The binder covered a surface formed by two helical stretches and an adjoining loop of its target, a DUF4936 domain-containing protein from Burkholderiales. The binder was a 112-residue nanobody (VHH), numbered here sequentially, as is the target, and not by an antibody scheme.

Target: MSDDFAALTATLPRSLFVYYRVPLAHQAAAREAINEIQQRLHEEHPGLTTRLMQRADTLEGSPEATWMEVYEHPNGVNAACEARLRDLADALPQGLIGARHVETFCPMASGL

Starting design: EVQLVESGGGLVQAGGSLRLSCVASGITLGDKLTAWYRQPPGNERDWVATIIKKYTFYADSVKGRFTVSRDNAKNTLYLQMNSLEPEDTATYYCWDLWHRIWGQGTLVTVSS

Folding the sequences together gives this model.
């Protein structure tokens, strides 16, 4: 029973959702840094789709923005791409962005 | 062939100044994320400073004393080190995020 769930999850194309806080003073620098990371991943992983979004309902006057990076691929984001993203993000200067939270999602399987 | 070559290291008395250079070949530094690291004798490499486009970031131990800059016409990264302390003794390396490469390093020795 648990083996069936693990096998099903392992075969579904997964997407990565990465979110964190960004101090307002750092947004321009952070945008350049994340753009550089996403450009590199596009070159290394053909077919990868990336987005950079911000929280739409942030209250006025907040000292921070909340950003979301989205990574998708028709065949799923593979382990090499995820490891590469982690390595590139680990090289960002300390304090540029807040702690990165990674969530992995896959499509709902038919017949579950 | 991609290379980063550091220079400008040497022996200097405490309170003195040095300017390190890192000349890149085979890549264009441009606006890419680039950084200085240092490895004190017998210790691990420590982050020193990062430049992303026009934005600069510094480790707390060097903030106010060190300045990172870049001359895109010369494809060269600089580290201006002022008010040097014996604890700044280390081999200094430049590093490039895009290609994840290291130079051979340049030794800085600060005597009391």
């Amino acid at each position: 029973m648990s083996d069936d769930f693990a096998a099903l999850t392992a075969t579904l194309p997964r997407s990565l959702f990465v979110y964190y806080r960004v101090p307002l003073a750092h947004q321009a620098a952070a945008r350049e840094a994340i753009n550089e990371i996403q450009q590199r991943l596009h070159e290394e992983h053909p077919g990868l789709t990336t987005r950079l979004m911000q929280r739409a309902d942030t209250l006025e006057g907040s000292p921070e923005a909340t950003w979301m990076e989205v990574y998708e691929h028709p065949n799923g984001v593979n382990a090499a791409c995820e490891a590469r993203l982690r390595d590139l993000a680990d090289a960002l200067p300390q304090g540029l962005i807040g702690a990165r939270h990674v969530e992995t999602f896959c499509p709902m399987a038919s017949g579950l | 062939e991609v290379q980063l070559v550091e220079s400008g290291g040497g022996l200097v008395q405490a309170g003195g100044s040095l300017r390190l250079s890192c000349v890149a070949s085979g890549i264009t530094l441009g606006d890419k994320l680039t950084a200085w690291y240092r490895q004190p004798p017998g210790n691990e490499r420590d982050w020193v400073a990062t430049i992303i486009k026009k934005y600069t970031f510094y480790a707390d131990s060097v903030k106010g004393r060190f300045t990172v800059s870049r001359d895109n016409a010369k494809n060269t990264l600089y580290l201006q080190m002022n008010s040097l302390e014996p604890e700044d003794t280390a081999t200094y390396y430049c590093w490039d995020l895009w290609h994840r490469i290291w130079g051979q390093g340049t030794l800085v020795t600060v005597s009391s």

The target's first helical stretch ran from H26 to E43, mixing small alanines with charged residues such as E32 and E36. The second included D87, L88 and A91 and led into a loop bearing P93 and L96.

All structures and binding effects described here were computed, and none was measured in an experiment. Each mutant was built on the working design, the best so far, and replaced it only if it compared favorably.

## Mutant 1: K32→R and L33→W

Together, the CDR1 mutations K32→R and L33→W were predicted to strengthen binding. The binder's K32 had touched target E36, and L33 had made a backbone hydrogen bond to it. R32 found no stable partner, but W33 spread across target A33, I37, A91, L92 and P93. Elsewhere, binder R100 traded a hydrogen bond to the target's D87 backbone for contact with R84. Covering a nonpolar patch with a large ring probably helped, although neither mutation was tested alone. Both were carried forward.

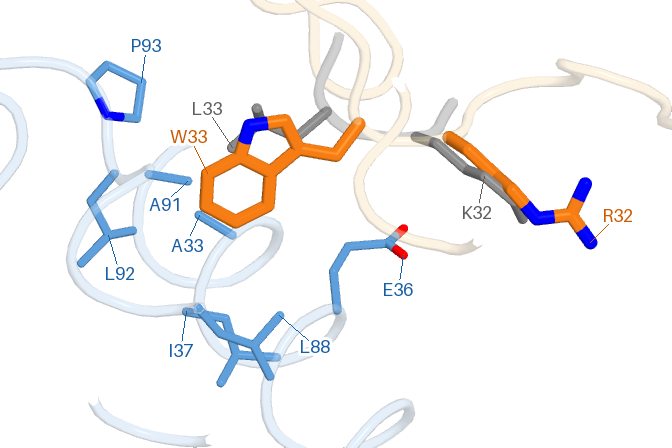
L33→W and K32→R near target A33, E36, I37, A91, L92 and P93, with old side chains in gray, new ones in orange and target residues in blue. In every panel, a dashed line is a polar contact in that particular model; the text follows the consensus of the predictions, so the two can differ.

## Mutant 2: I52→V and L97→H

With I52→V in CDR2 and L97→H in CDR3, predicted affinity decreased sharply. I52 had rested against target E32, A33 and P93, and L97 against target L88. The mutant could not be placed reliably on the target, so there were no new contacts to interpret, and either mutation might have been responsible.

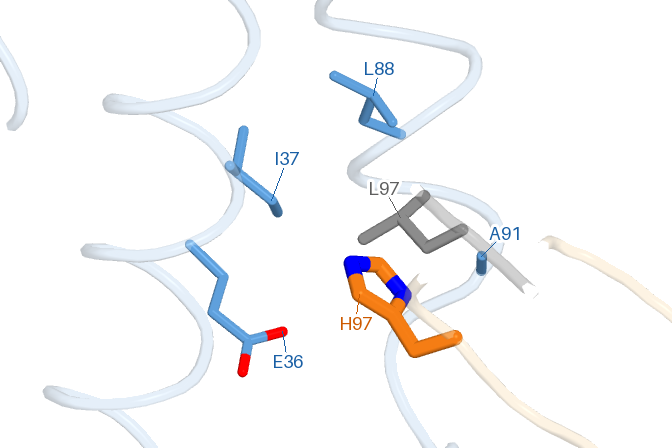
L97→H near target E36, I37, L88 and A91.

## Mutant 3: Y55→L and F57→W

The CDR2 pair Y55→L and F57→W was predicted to impair binding. L55 preserved the tyrosine's contacts with target A28, A29 and E32. W57 still met target P93 and L96 but lost A29, while binder I52 lost touch with P93. The larger ring may have fitted poorly between helix and loop, though a cost from the leucine could not be excluded.

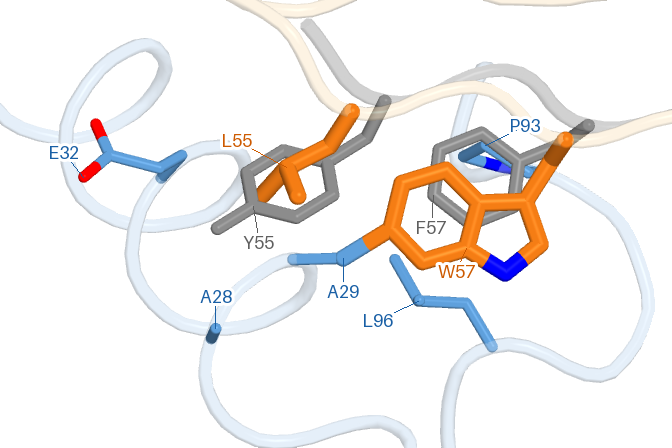
F57→W and Y55→L beside target A28, A29, E32, P93 and L96.

## Mutant 4: K53→A and L97→H

Predicted affinity increased when K53→A in CDR2 was combined with L97→H in CDR3. A53 still touched target E32 but gave up the lysine's salt bridge. Whereas L97 had contacted only target L88, H97 lay against both E36 and L88, hydrogen bonding to E36 and to the L88 backbone. Binder W98 gained a backbone hydrogen bond to E36, R100 shifted its packing from target R84 to L88, and W33 lost P93.

Histidine can both donate and accept hydrogen bonds, and linking the two helices plausibly outweighed the lost salt bridge, though the mutations' shares were not separated. Both entered the working design.

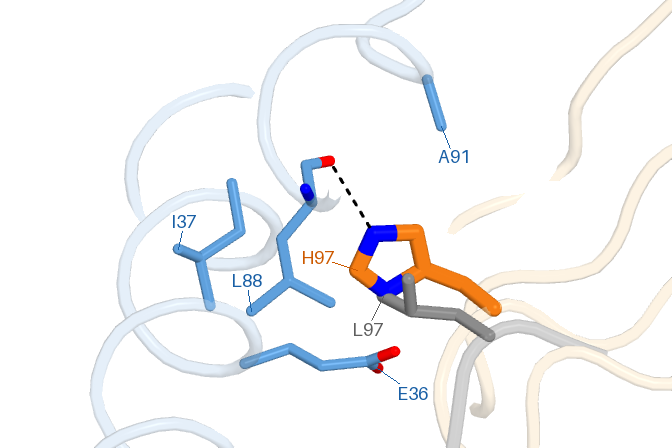
L97→H alongside target E36, I37, L88 and A91.

## Mutant 5: I52→V

On its own, I52→V in CDR2 was predicted to be strongly deleterious. Isoleucine had spanned target E32 and P93, whereas the valine mutant had no dependable bound structure. Valine is just one carbon smaller, which suggested that full reach mattered here. This mutation could also have accounted for the result of mutant 2.

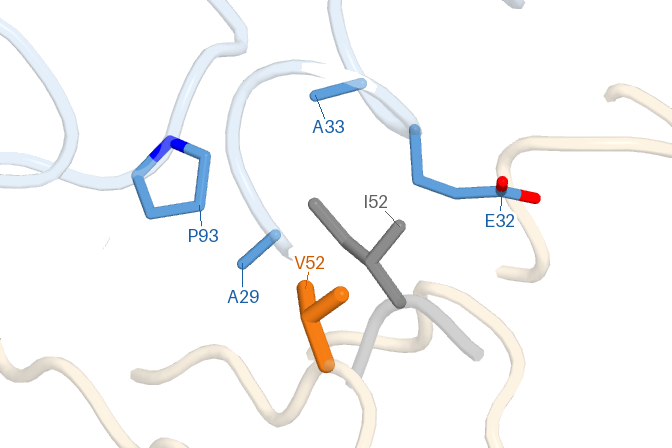
I52→V near target A29, E32, A33 and P93.

## Mutant 6: F57→H

F57→H in CDR2 was predicted to weaken binding. Phenylalanine had contacted target H26, A29, P93 and L96. Histidine retained only P93 and added a hydrogen bond to the target's Q94 backbone. That bond apparently did not repay the loss of broad nonpolar contact.

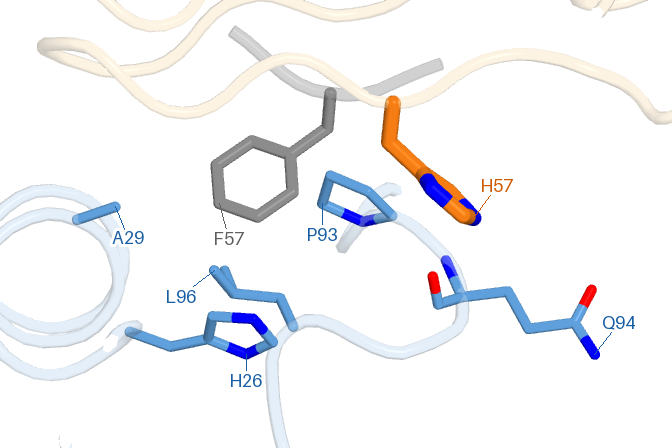
F57→H among target H26, A29, P93, Q94 and L96.

## Mutant 7: I52→L and R100→I

A large decrease in predicted affinity followed I52→L in CDR2 and R100→I in CDR3. L52 kept target E32 but met A33 instead of P93. R100, although near the like-charged target R84, had lain against L88 and hydrogen bonded to the D87 backbone; I100 merely grazed R84. Both changes removed contacts, so either could have contributed.

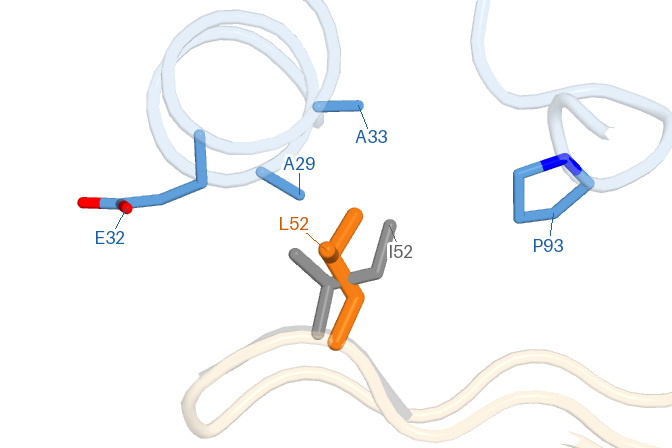
I52→L beside target A29, E32, A33 and P93.

## Mutant 8: W33→L and I52→V

The CDR1 reversion W33→L, paired with I52→V in CDR2, was predicted to impair binding severely. W33 had covered target A33, E36, I37, A91 and L92, and I52 had touched E32 and P93. No credible complex emerged. Since V52 alone had done the same, this said little about the tryptophan's value.

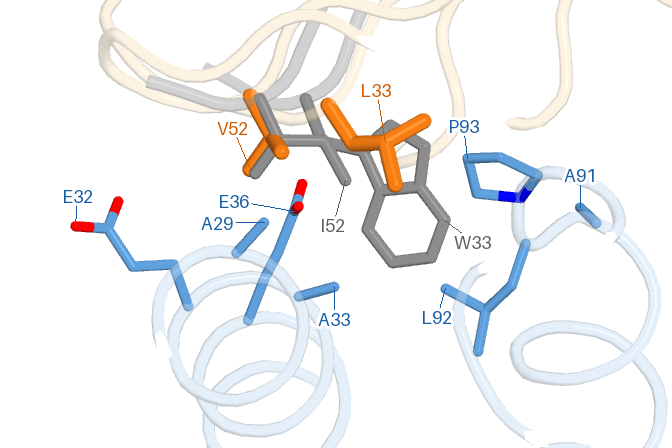
W33→L and I52→V near target A29, E32, A33, E36, A91, L92 and P93.

## Mutant 9: I52→G and R100→K

Combining I52→G in CDR2 with R100→K in CDR3 decreased predicted affinity greatly. The binding mode became uncertain. Glycine removed the side chain that had reached target E32 and P93, while lysine kept the charge but not the flat guanidinium group of the arginine beside target D87 and L88. Given the valine result, glycine was the likelier cause.

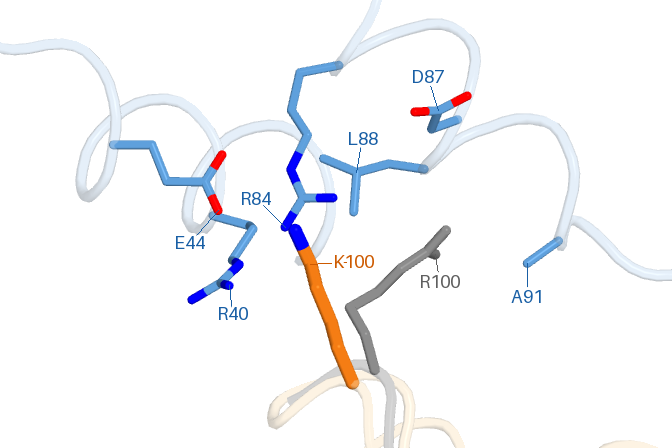
R100→K, overlaid on the earlier design's pose, near target R40, R84, D87 and L88.

## Mutant 10: T34→Q

T34→Q in CDR1 was predicted to be beneficial. Neither threonine nor glutamine made lasting contact with the target, so direct contacts did not explain the result. However, binder R32 now formed a salt bridge with target E36, and Q34 may have acted by adjusting the CDR1 loop. It joined the working design.

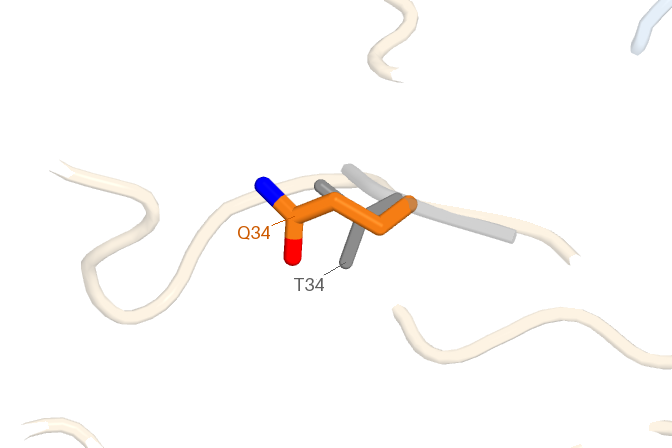
T34→Q, with no target residue close enough to be drawn.

## Mutant 11: F57→T

Predicted affinity decreased steeply with F57→T in CDR2. Where the ring had met target H26, A29, P93 and L96, threonine only brushed P93. The binder's framework residue W47 also lost target P93 and Q94. Binder I52 and A53 picked up target A29, and Y55 exchanged A28 for H26, but this did not compensate. Threonine was probably too small to hold this side of the interface against the loop.

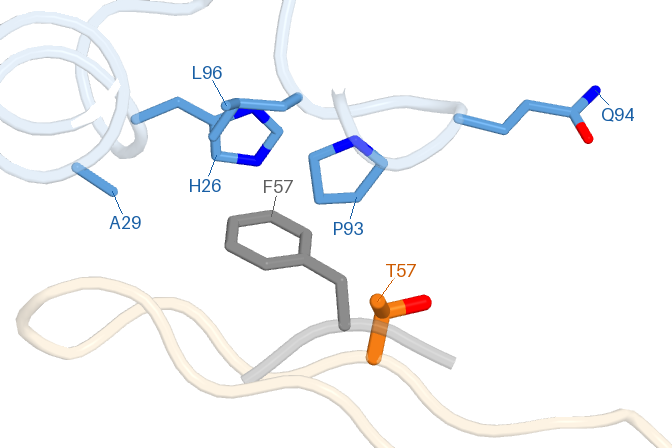
F57→T near target H26, A29, P93, Q94 and L96.

## Mutant 12: R32→F and A53→D

R32→F in CDR1 with A53→D in CDR2 was predicted to weaken binding greatly. No trustworthy pose was obtained. Phenylalanine could not reproduce the salt bridge to target E36, and aspartate put a negative charge where alanine had touched target E32. Both plausibly suited this acidic helix poorly.

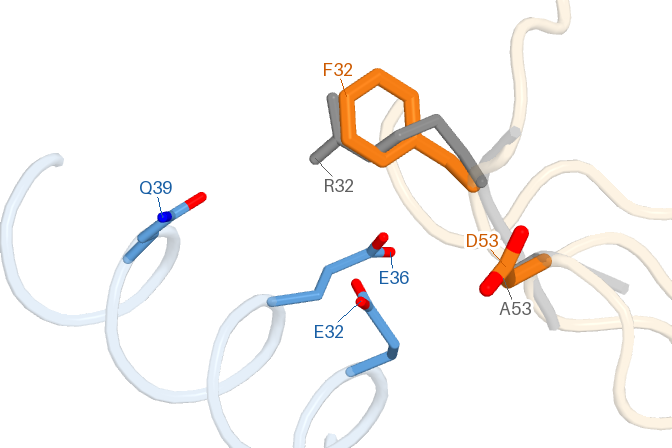
R32→F and A53→D, overlaid on the earlier design's pose, near target E32, E36 and Q39.

## Mutant 13: R32→T and R100→D

The pair R32→T in CDR1 and R100→D in CDR3 was predicted to be highly deleterious. In the working design, R32 formed a salt bridge with target E36, and R100 now formed one with D87 while touching L88. T32 scarcely reached E36, and D100 only skimmed target R40. Binder H97 also lost its packing and hydrogen bond with L88. Removing both positive charges seemed to loosen the hold on both helices.

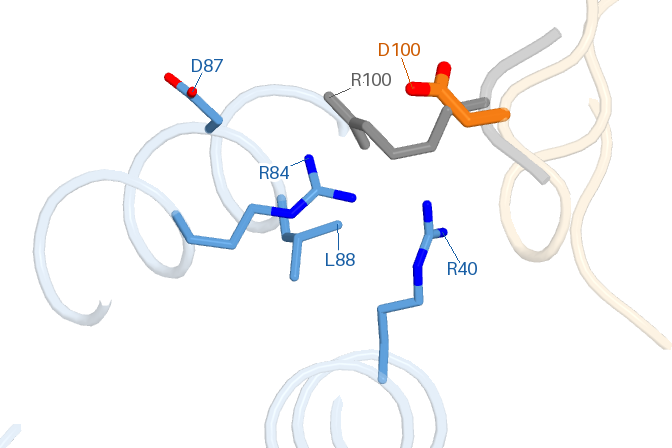
R100→D near target R40, R84, D87 and L88.

## Mutant 14: R100→A

R100→A alone, in CDR3, decreased predicted affinity. Alanine made no persistent target contact, giving up the salt bridge to D87 and the contact with L88. Those interactions apparently outweighed any repulsion between the arginine and target R84.

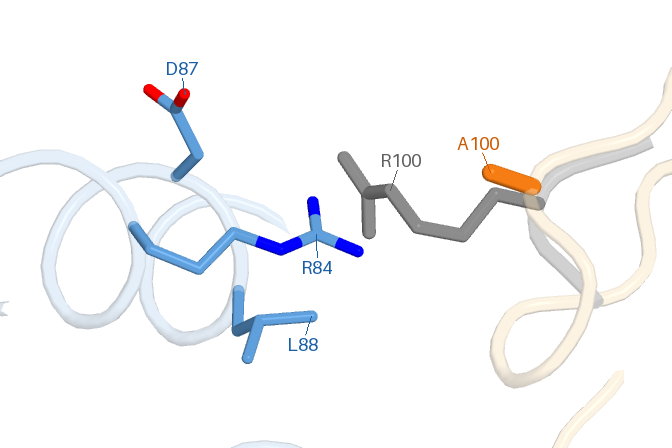
R100→A beside target R84, D87 and L88.

## Mutant 15: F57→R and H97→S

Binding was predicted to weaken drastically with F57→R in CDR2 and H97→S in CDR3. The complex could not be modelled with confidence. Arginine introduced a charge where phenylalanine had met target H26, A29, P93 and L96, and serine was probably too short to link target E36 and L88 as histidine had. Their effects could not be separated.

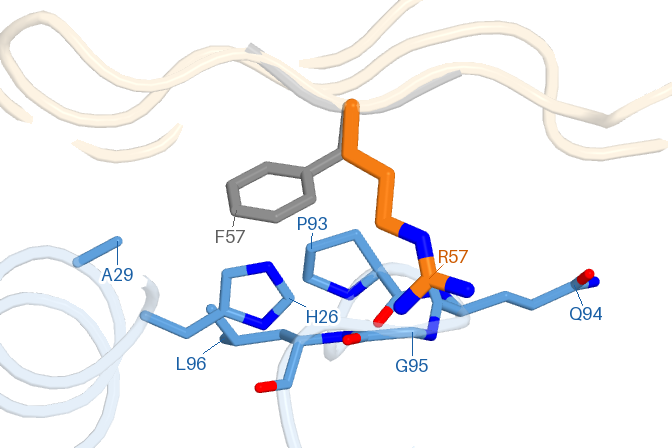
F57→R, overlaid on the earlier design's pose, near target H26, A29, P93 and L96.

## Mutant 16: R32→S

The single CDR1 mutation R32→S was predicted to impair binding severely. Serine lacked the length and charge for arginine's salt bridge to target E36, and no reliable pose remained. Losing that bridge was a plausible cause, though perhaps not the only one, since earlier designs had docked without it.

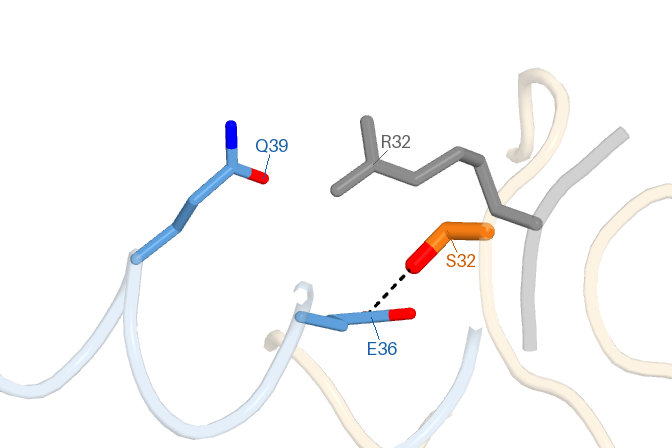
R32→S near target E36 and Q39.

## Mutant 17: I52→N and H97→S

With I52→N in CDR2 and H97→S in CDR3, predicted affinity decreased heavily. The mutant's placement was unresolved. Asparagine put a polar amide where isoleucine had touched target E32, A33 and P93, while serine removed the ring that hydrogen bonded to target E36 and L88. As in mutant 15, serine's own effect remained unknown.

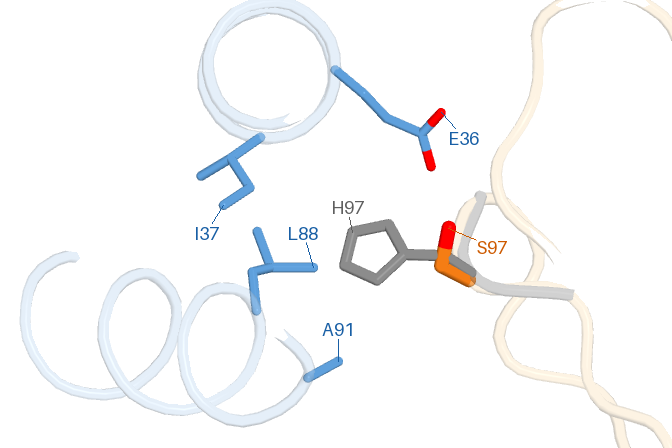
H97→S, overlaid on the earlier design's pose, near target E36, I37, L88 and A91.

## Mutant 18: I52→T and Y55→F

The CDR2 mutations I52→T and Y55→F were together predicted to be very deleterious. Again, no convincing complex was found. F55 retained the ring that had lain over target A28 and A29, losing only a hydroxyl. T52, shorter and more polar than the isoleucine beside target E32, A33 and P93, was the stronger suspect because it resembles valine in shape.

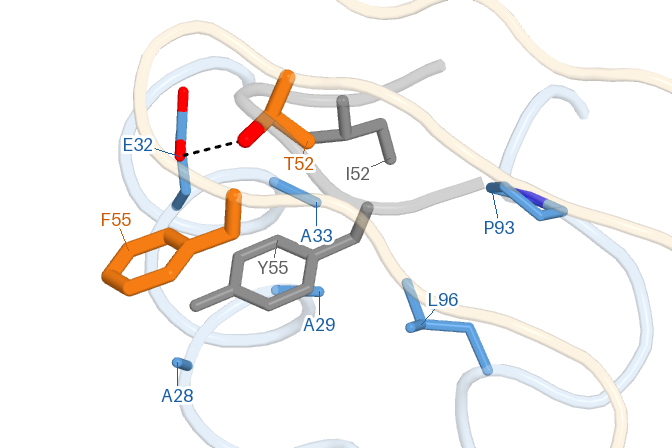
I52→T and Y55→F near target A28, A29, E32, A33, P93 and L96.

## The final design and the target's preferences

Mutant 10 was the best design overall, carrying K32→R, L33→W, T34→Q, K53→A and L97→H. Its interface was modelled with confidence, and its predicted affinity was far higher than that of the starting design.

Final design: EVQLVESGGGLVQAGGSLRLSCVASGITLGDRWQAWYRQPPGNERDWVATIIAKYTFYADSVKGRFTVSRDNAKNTLYLQMNSLEPEDTATYYCWDHWHRIWGQGTLVTVSS

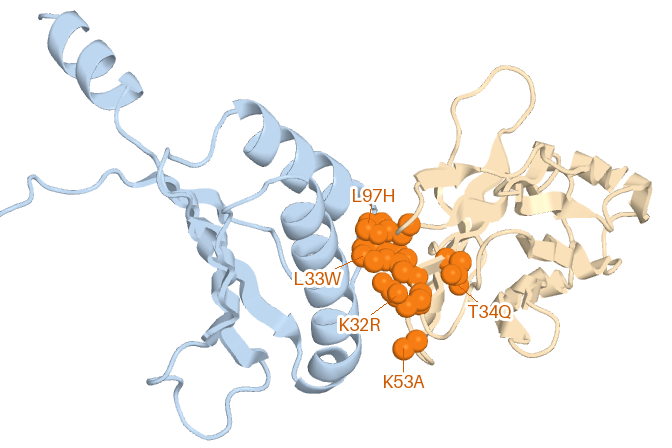
The whole final complex, with the target in pale blue, the binder in pale orange and side chains that differ from the start as orange spheres.

The predictions favored well-fitted nonpolar side chains between the target's first helix and its loop. Binder I52 spanned target E32, A33 and P93, and every mutant that replaced it fared far worse. Binder F57 covered target H26, A29, P93 and L96. Binder W33 lay across target A33, I37, A91 and L92, although its benefit was never isolated. Binder W47, T50, W95 and W98 also touched the target but were not varied.

Around the acidic residues, the predictions favored long, positive side chains at binder positions 32 and 100, facing target E36 and D87. Histidine at 97, linking E36 to L88, arrived with a gain shared with A53, so the salt bridge to target E32 appeared dispensable. Glutamine at 34 was favored without touching the target.

The predictions argued against shortening I52, putting small or polar residues in place of F57, and replacing either arginine with a short, uncharged residue. On weaker evidence from paired mutations, they also disfavored tryptophan at 57, serine at 97 and acidic side chains facing the target's glutamates and aspartate.